The target was the bacterial DNA-binding protein HU.

Target sequence: MREAKEVVGKTELAVALVDTLGVTKKDATEVINAVFGHISREAAGGKKVRIHGFGTFQVKHKEARIARNPMTGAEVNVPAKDVLVFKASNMSPGLNSTGRHISTEEFL

Starting minibinder sequence: PSFPEILGRDLARILRENGYHDLARAIERAIRRGSIRKLDEAYKRVLRRVLRERPSEDFFAMVFLYYLIFLGWLRANQ

Structure prediction before any mutation:
Amino acid sequence: MREAKEVVGKTELAVALVDTLGVTKKDATEVINAVFGHISREAAGGKKVRIHGFGTFQVKHKEARIARNPMTGAEVNVPAKDVLVFKASNMSPGLNSTGRHISTEEFL
Amino acid sequence: PSFPEILGRDLARILRENGYHDLARAIERAIRRGSIRKLDEAYKRVLRRVLRERPSEDFFAMVFLYYLIFLGWLRANQ
Repeated sequence: MREAKEVVGKTELAVALVDTLGVTKKDATEVINAVFGHISREAAGGKKVRIHGFGTFQVKHKEARIARNPMTGAEVNVPAKDVLVFKASNMSPGLNSTGRHISTEEFL
Repeated sequence: PSFPEILGRDLARILRENGYHDLARAIERAIRRGSIRKLDEAYKRVLRRVLRERPSEDFFAMVFLYYLIFLGWLRANQ
């Protein structure tokens, strides 16, 4: 009863491929894993994965820094880390035609 | 140009760069006809060839990424 916040995961994407292509669910899942595995590998290797008209995936490096524990005030080292990010193109159907946003769940 | 045209032309470029000139032309012909149904058919022809031939895993993944994006657009607009 509360609004069911709908999350579209890999299973739901796989079902869409089964419905469209007539492949098995196992094969559709392997395709989806291959797609996101490729994005992750290229981005982790320092490349951008750019889809013209849609957007760009890349990894951004966050530098190590000193922060404070908010409970004790003690200094804490926050180690460097890499973060996978996506930046939508202004031509992306989720962002572009009237300045309205369409949920990204509806794209994939 | 429409989103499906932009996306499809970018896939056609990738197909040509990887030696799939016949598939690139199939996508481009569908775009020139202005038919989303023909474009979907051309995509499926590309996917069937890639599934059969199993080229490099990176190329395989990119081709399917383009189709997933097109499919998402199709469902949002149909």

All structures and effects on binding described here were predicted by a model, so they are plausible estimates and not measurements.

## Step 1: Leu7→Tyr/Ala61→Val

The starting design, as the first parent, received Leu7→Tyr/Ala61→Val. Leu7, in binder helix 1, had grazed target Ile51 and His52, while Ala61, in helix 4, had rested against target His38. The modelled interaction became much weaker, and the pair was discarded. The variant could not be placed reliably on the target. Either larger side chain may have crowded the interface, but their effects could not be separated.

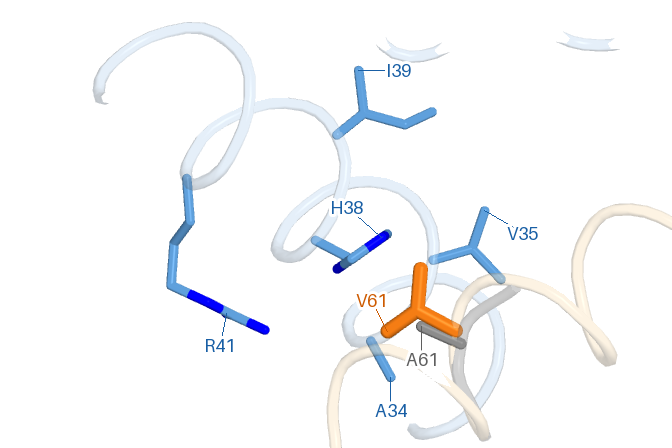
Ala61→Val laid onto the parent's pose, with the old side chain in gray, the new one in orange and target Ala34, Val35, His38, Ile39 and Arg41 in blue. Here and below, any dashes link polar atoms that lie close in one sampled model; the text follows the consensus of the predictions, so the two can differ.

## Step 2: Leu65→Asn

Leu65→Asn replaced a helix 4 residue that lay against target Val35, Ile39 and Ile51. The substitution was predicted to be strongly deleterious and was not kept. No dependable binding mode emerged. Asparagine is close to leucine in size, but its polar amide was probably a poor match for this hydrophobic patch.

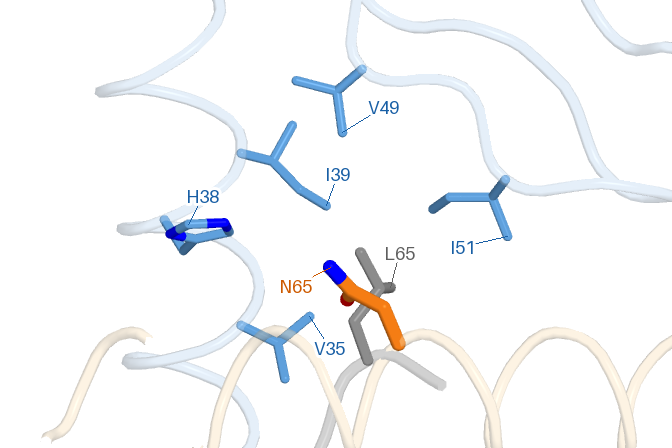
Leu65→Asn with target Val35, His38, Ile39, Val49 and Ile51.

## Step 3: Ala61→Gly

Ala61→Gly removed the binder methyl group that touched target His38. The variant came out behind in the prediction, so alanine stayed. Its position on the target was uncertain. Glycine may have both given up a useful contact and made helix 4 less stable.

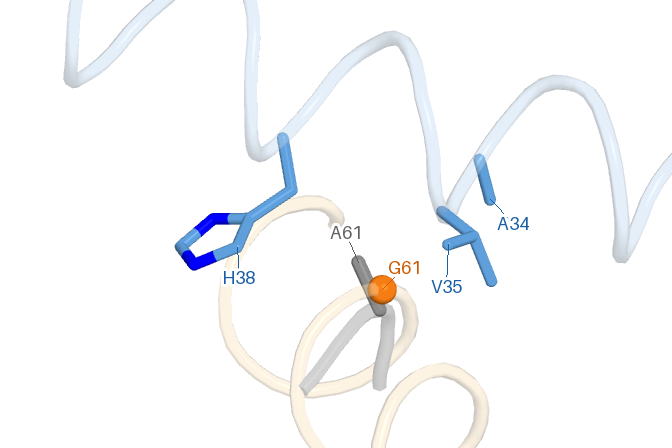
Ala61→Gly beside target Ala34, Val35 and His38.

## Step 4: Asp58→Pro

Asp58→Pro altered a residue near the start of binder helix 4. The aspartate had leaned on and hydrogen-bonded to target His38 and formed a salt bridge with target Arg41, while lying near the like-charged target Glu42. The modelled interaction became stronger, and this variant became the parent.

Pro58 still touched target His38. Binder Glu57 took over the salt bridge to target Arg41, and binder Met62 gained contact with target Val49. Proline is often well tolerated in the first turn of a helix, and here it may have stiffened the backbone while removing the repulsion from Glu42.

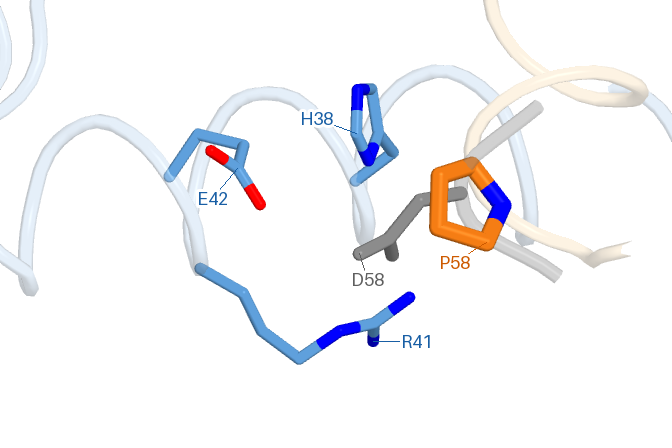
Asp58→Pro with target His38, Arg41 and Glu42.

## Step 5: Phe64→Met

Phe64→Met exchanged an aromatic ring in helix 4, which contacted target Val31, for a flexible chain. This was predicted to be deleterious, and the parent was retained. Met64 still reached Val31, but binder Leu68 lost its contact with target Ile32. The flat, rigid ring probably filled this space better and supported the neighboring packing.

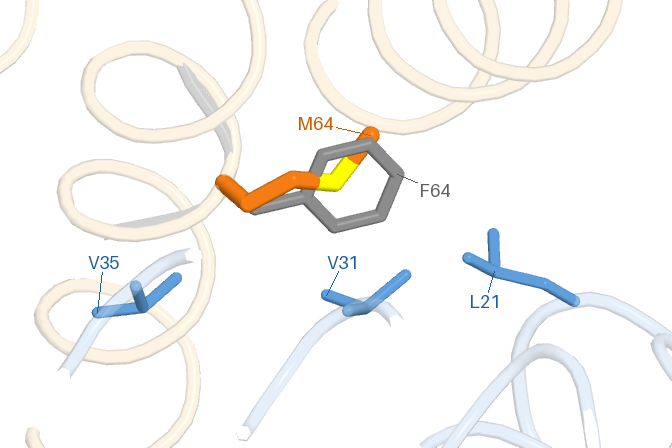
Phe64→Met near target Leu21, Val31 and Val35.

## Step 6: Pro58→Asp/Gln78→Ser

Pro58→Asp/Gln78→Ser restored the original aspartate and changed the binder's last residue. Pro58 had touched target His38, whereas Gln78 had no persistent partner on the target. The pair fell behind the parent in the prediction and was dropped.

Asp58 recovered its hydrogen bond to target His38 and salt bridge to target Arg41, along with its closeness to target Glu42. Ser78 stayed unengaged, and binder Phe64 gained contact with target Leu21. Given step 4, the aspartate was the likelier cause, which suggests that its polar bonds did not make up for the charge repulsion or the loss of proline.

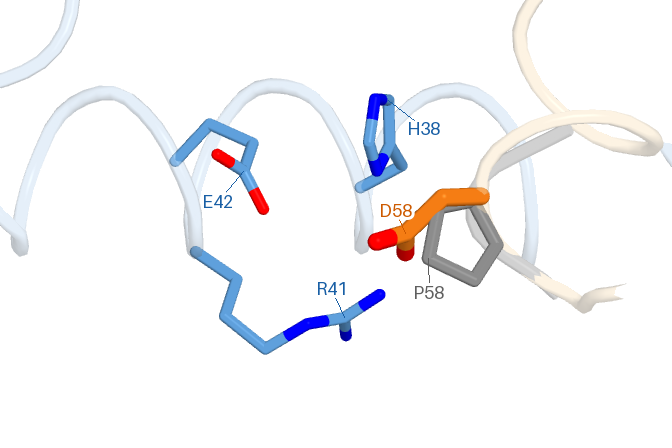
Pro58→Asp with target His38, Arg41 and Glu42.

## Step 7: Phe59→Val

Phe59→Val shrank a helix 4 residue that made no lasting contact with the target. The substitution was predicted to be beneficial and was carried forward with Pro58. Val59 did not engage the target either, so the contacts did not explain the gain. An effect on the binder's own packing was one possibility.

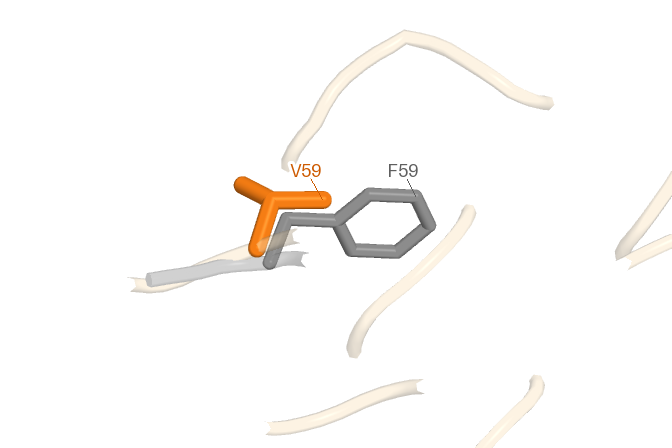
Phe59→Val, with no target residue near enough to be drawn.

## Step 8: Phe60→Tyr

Phe60→Tyr added a hydroxyl to a helix 4 ring that sat against target Val31 and Ala34. The change was predicted to be roughly neutral, and the parent kept phenylalanine. Tyr60 touched the same residues, suggesting that the ring did the packing and the hydroxyl was simply tolerated.

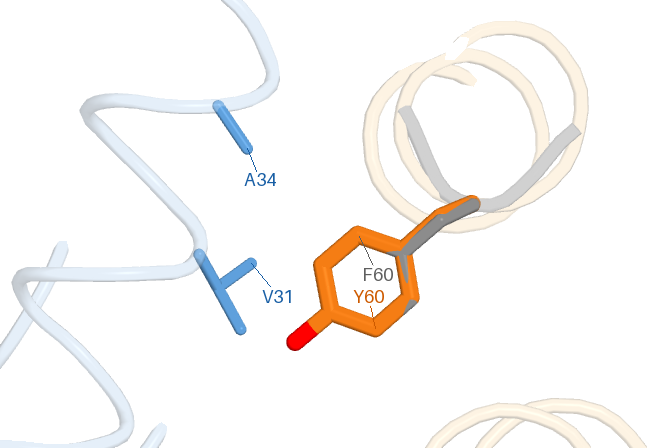
Phe60→Tyr beside target Val31 and Ala34.

## Step 9: Leu65→Ile

Leu65→Ile put an isomer in place of the binder leucine that contacted target Val35, Ile39 and Ile51. The variant came out far behind in the prediction and was set aside. It had no well-defined placement on the target. Isoleucine is similarly hydrophobic but branches closer to the backbone, so this result and step 2 together suggested that the site depended on leucine's shape as well as its nonpolar character.

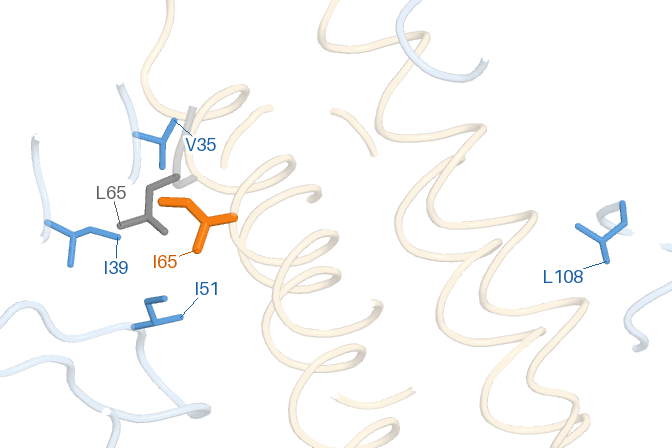
Leu65→Ile with target Val35, Ile39, Ile51 and Leu108.

## Step 10: Phe60→Tyr/Tyr66→Trp

Phe60→Tyr/Tyr66→Trp enlarged two aromatic residues in helix 4. Phe60 had touched target Val31 and Ala34, and Tyr66 had lain against target Ile51. The modelled interaction weakened sharply, and neither substitution was kept. The complex was too uncertain for contacts to be assigned. Because Phe60→Tyr alone had been about neutral in the same parent, tryptophan was the probable cause, perhaps because its larger ring did not fit beside Ile51.

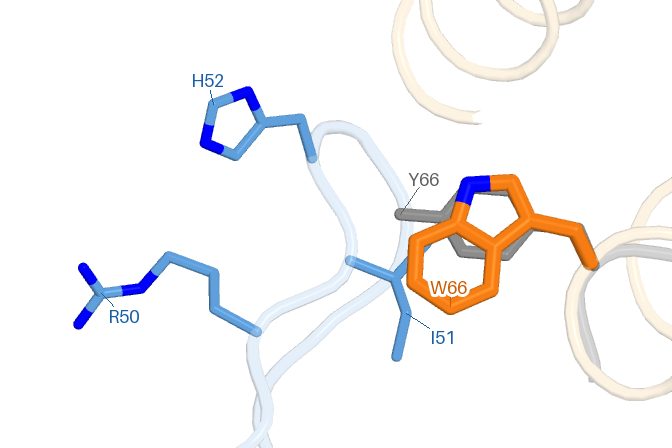
Tyr66→Trp near target Arg50, Ile51 and His52.

## Step 11: Phe64→Leu

Phe64→Leu removed the ring that, in this parent, contacted target Leu21 and Val31. It was predicted to be strongly deleterious, so phenylalanine remained.

The binder shifted, with Leu64 touching target Leu17, Val31 and Val35. Binder Pro4 and Ile36 met target Phe107, and Ile36 also met target Thr104, but the salt bridge from binder Glu57 to target Arg41 was lost. As with methionine, a smaller, nonaromatic side chain seemed unable to stand in for the ring, and the new contacts did not compensate.

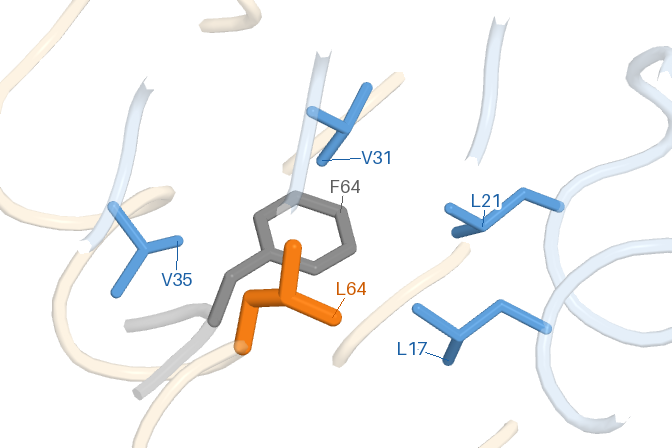
Phe64→Leu with target Leu17, Leu21, Val31 and Val35.

## Step 12: Leu51→Val

Leu51→Val shortened a residue in binder helix 3 that only brushed target Val23. The modelled interaction became far weaker, and the variant was discarded. No reliable arrangement of the complex was found. So slight a contact did not account for the loss; the leucine may instead have supported the binder's fold, and valine is also less favorable in a helix.

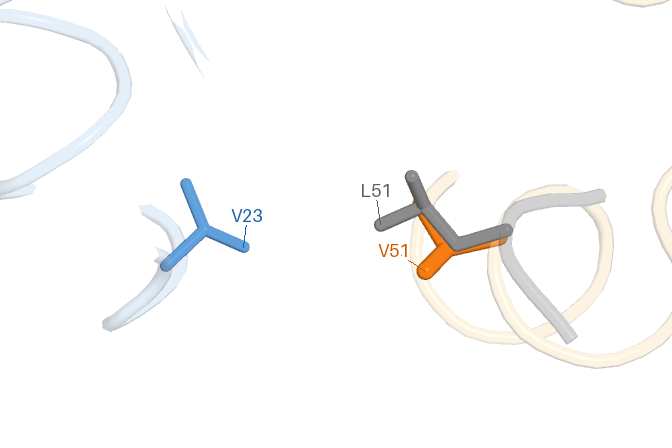
Binder Leu51→Val beside target Val23.

## Step 13: Ala61→Trp

Ala61→Trp placed the largest side chain where a binder methyl group had touched target His38. In the prediction the variant trailed the parent by a wide margin, and it was not carried forward.

Trp61 reached target Val35, His38, Ile39, Glu42 and Val49, but the binder moved. Binder Phe64 gained contacts with target Leu17, Ile32 and Val35, while binder Pro58 and Met62 left target His38 and binder Glu57 lost its salt bridge to target Arg41. The bulky ring probably levered the start of helix 4 away. Taken with the glycine result, this suggested room for a methyl group and little more.

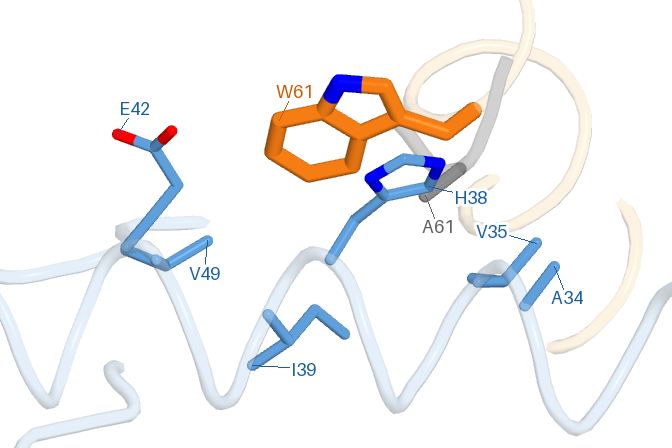
Ala61→Trp among target Ala34, Val35, His38, Ile39, Glu42 and Val49.

## Step 14: Ala61→Val/Leu65→Ile

Ala61→Val/Leu65→Ile introduced β-branched residues on successive turns of helix 4. Ala61 had contacted target His38, and Leu65 had contacted target Val35, Ile39 and Ile51. The combination was predicted to be highly deleterious and was dropped. Its binding mode remained unresolved. Leu65→Ile alone had caused a large loss, so valine evidently offered no rescue, although its own cost could not be judged.

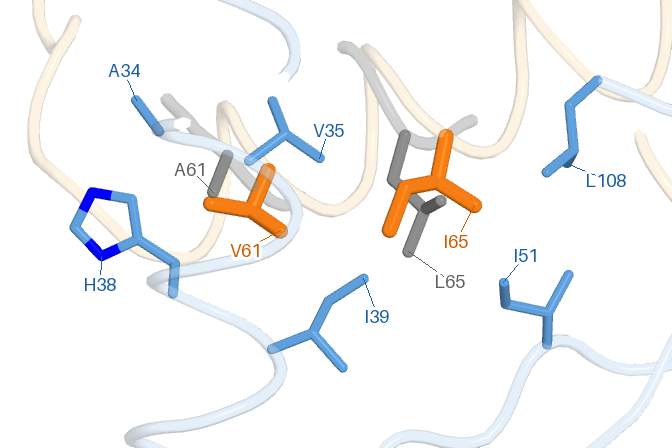
Ala61→Val/Leu65→Ile with target Ala34, Val35, His38, Ile39, Ile51 and Leu108.

## Step 15: Leu68→Tyr

Leu68→Tyr enlarged a helix 4 residue that rested on target Leu17. The modelled interaction was much weaker, and the parent stood. Tyr68 touched target Leu13, Leu17 and Ile32 and hydrogen-bonded to the Leu13 backbone, while binder Phe64 also reached Leu17. These added contacts did not explain the loss. Fitting a long, polar-tipped ring into a hydrophobic site may have cost more than the hydrogen bond returned.

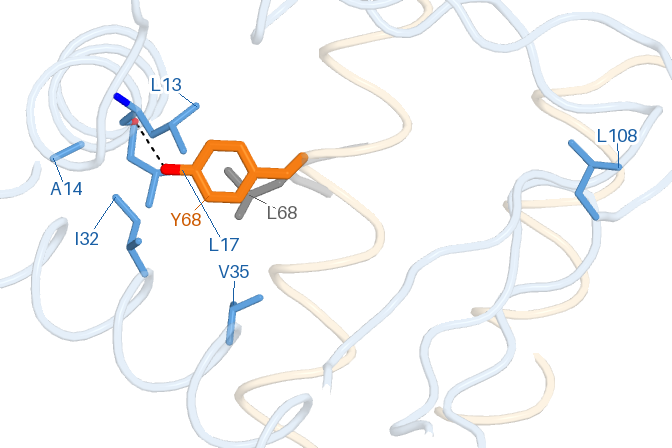
Leu68→Tyr with target Leu13, Ala14, Leu17, Ile32, Val35 and Leu108.

## Step 16: Ile14→Tyr/Leu47→Val

Ile14→Tyr/Leu47→Val changed binder helices 1 and 3. Ile14 had made no consistent contact with the target, and Leu47 had lain against target Leu21. The pair came out ahead in the prediction, and both substitutions were kept.

Tyr14 likewise had no regular target partner, and Val47 still touched Leu21. Binder Arg48 now hydrogen-bonded to the backbone of target Leu21, and binder Arg54, in a loop, formed salt bridges with target Asp27 and Glu30. A small adjustment of helix 3 may have brought these arginines within reach, but neither substitution could be credited alone.

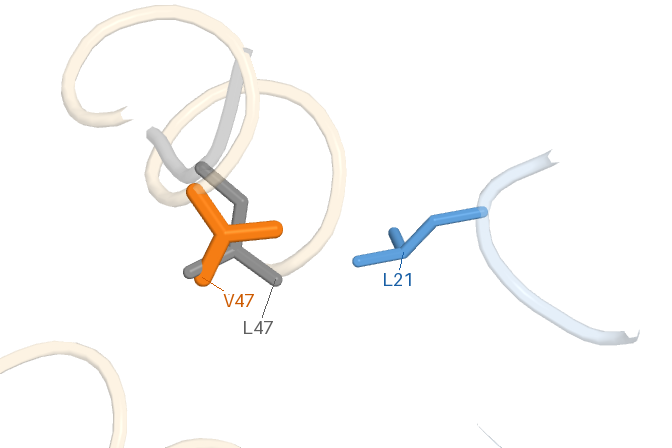
Leu47→Val beside target Leu21.

## The resulting design

The best design carried Ile14→Tyr/Leu47→Val/Asp58→Pro/Phe59→Val. Its modelled interaction was far stronger than that of the starting design, and its interface was predicted with confidence.

Final sequence: PSFPEILGRDLARYLRENGYHDLARAIERAIRRGSIRKLDEAYKRVVRRVLRERPSEPVFAMVFLYYLIFLGWLRANQ

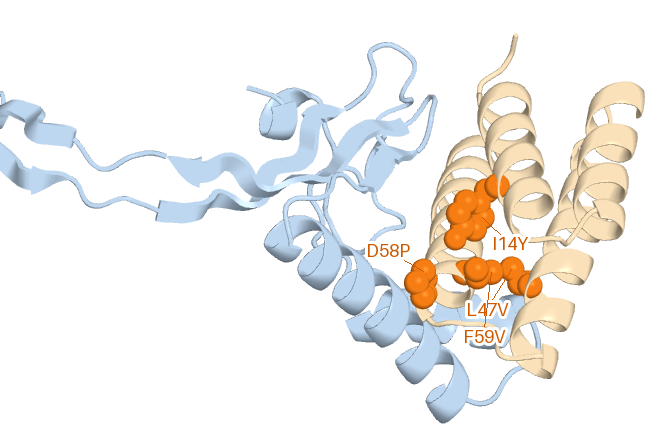
The whole final complex, with the target in pale blue, the binder in pale orange and the side chains that differ from the start as orange spheres.

## What the predictions favored

The predictions favored a largely hydrophobic interface carried by binder helix 4. Leucine was preferred at position 65, against target Val35, Ile39 and Ile51, and at position 68, against target Leu17 and Val35. Position 64 favored phenylalanine against target Val31, position 61 favored alanine against target His38, and position 60 accepted phenylalanine or tyrosine. At position 66, tyrosine appeared to suit target Ile51 better than tryptophan. Binder Phe3, Ile6, Asp10, Ile69 and Trp73 covered the region around target His52, Phe54 and Pro93, but were never varied.

Around this core, the favored design matched the target's charges, with binder Glu57 facing target Arg41, binder Arg54 facing target Asp27 and Glu30, and proline instead of an acid at position 58, near target Glu42. The predicted gains came from substitutions at the rim of the interface or away from it.

The predictions argued against a polar or β-branched residue at binder position 65, glycine or a bulky residue at 61, loss of the ring at 64, tyrosine at 68 and valine at 51. Extra contacts were no guarantee of a stronger modelled interaction, and the designs that fared best left the central side chains of helix 4 as they were.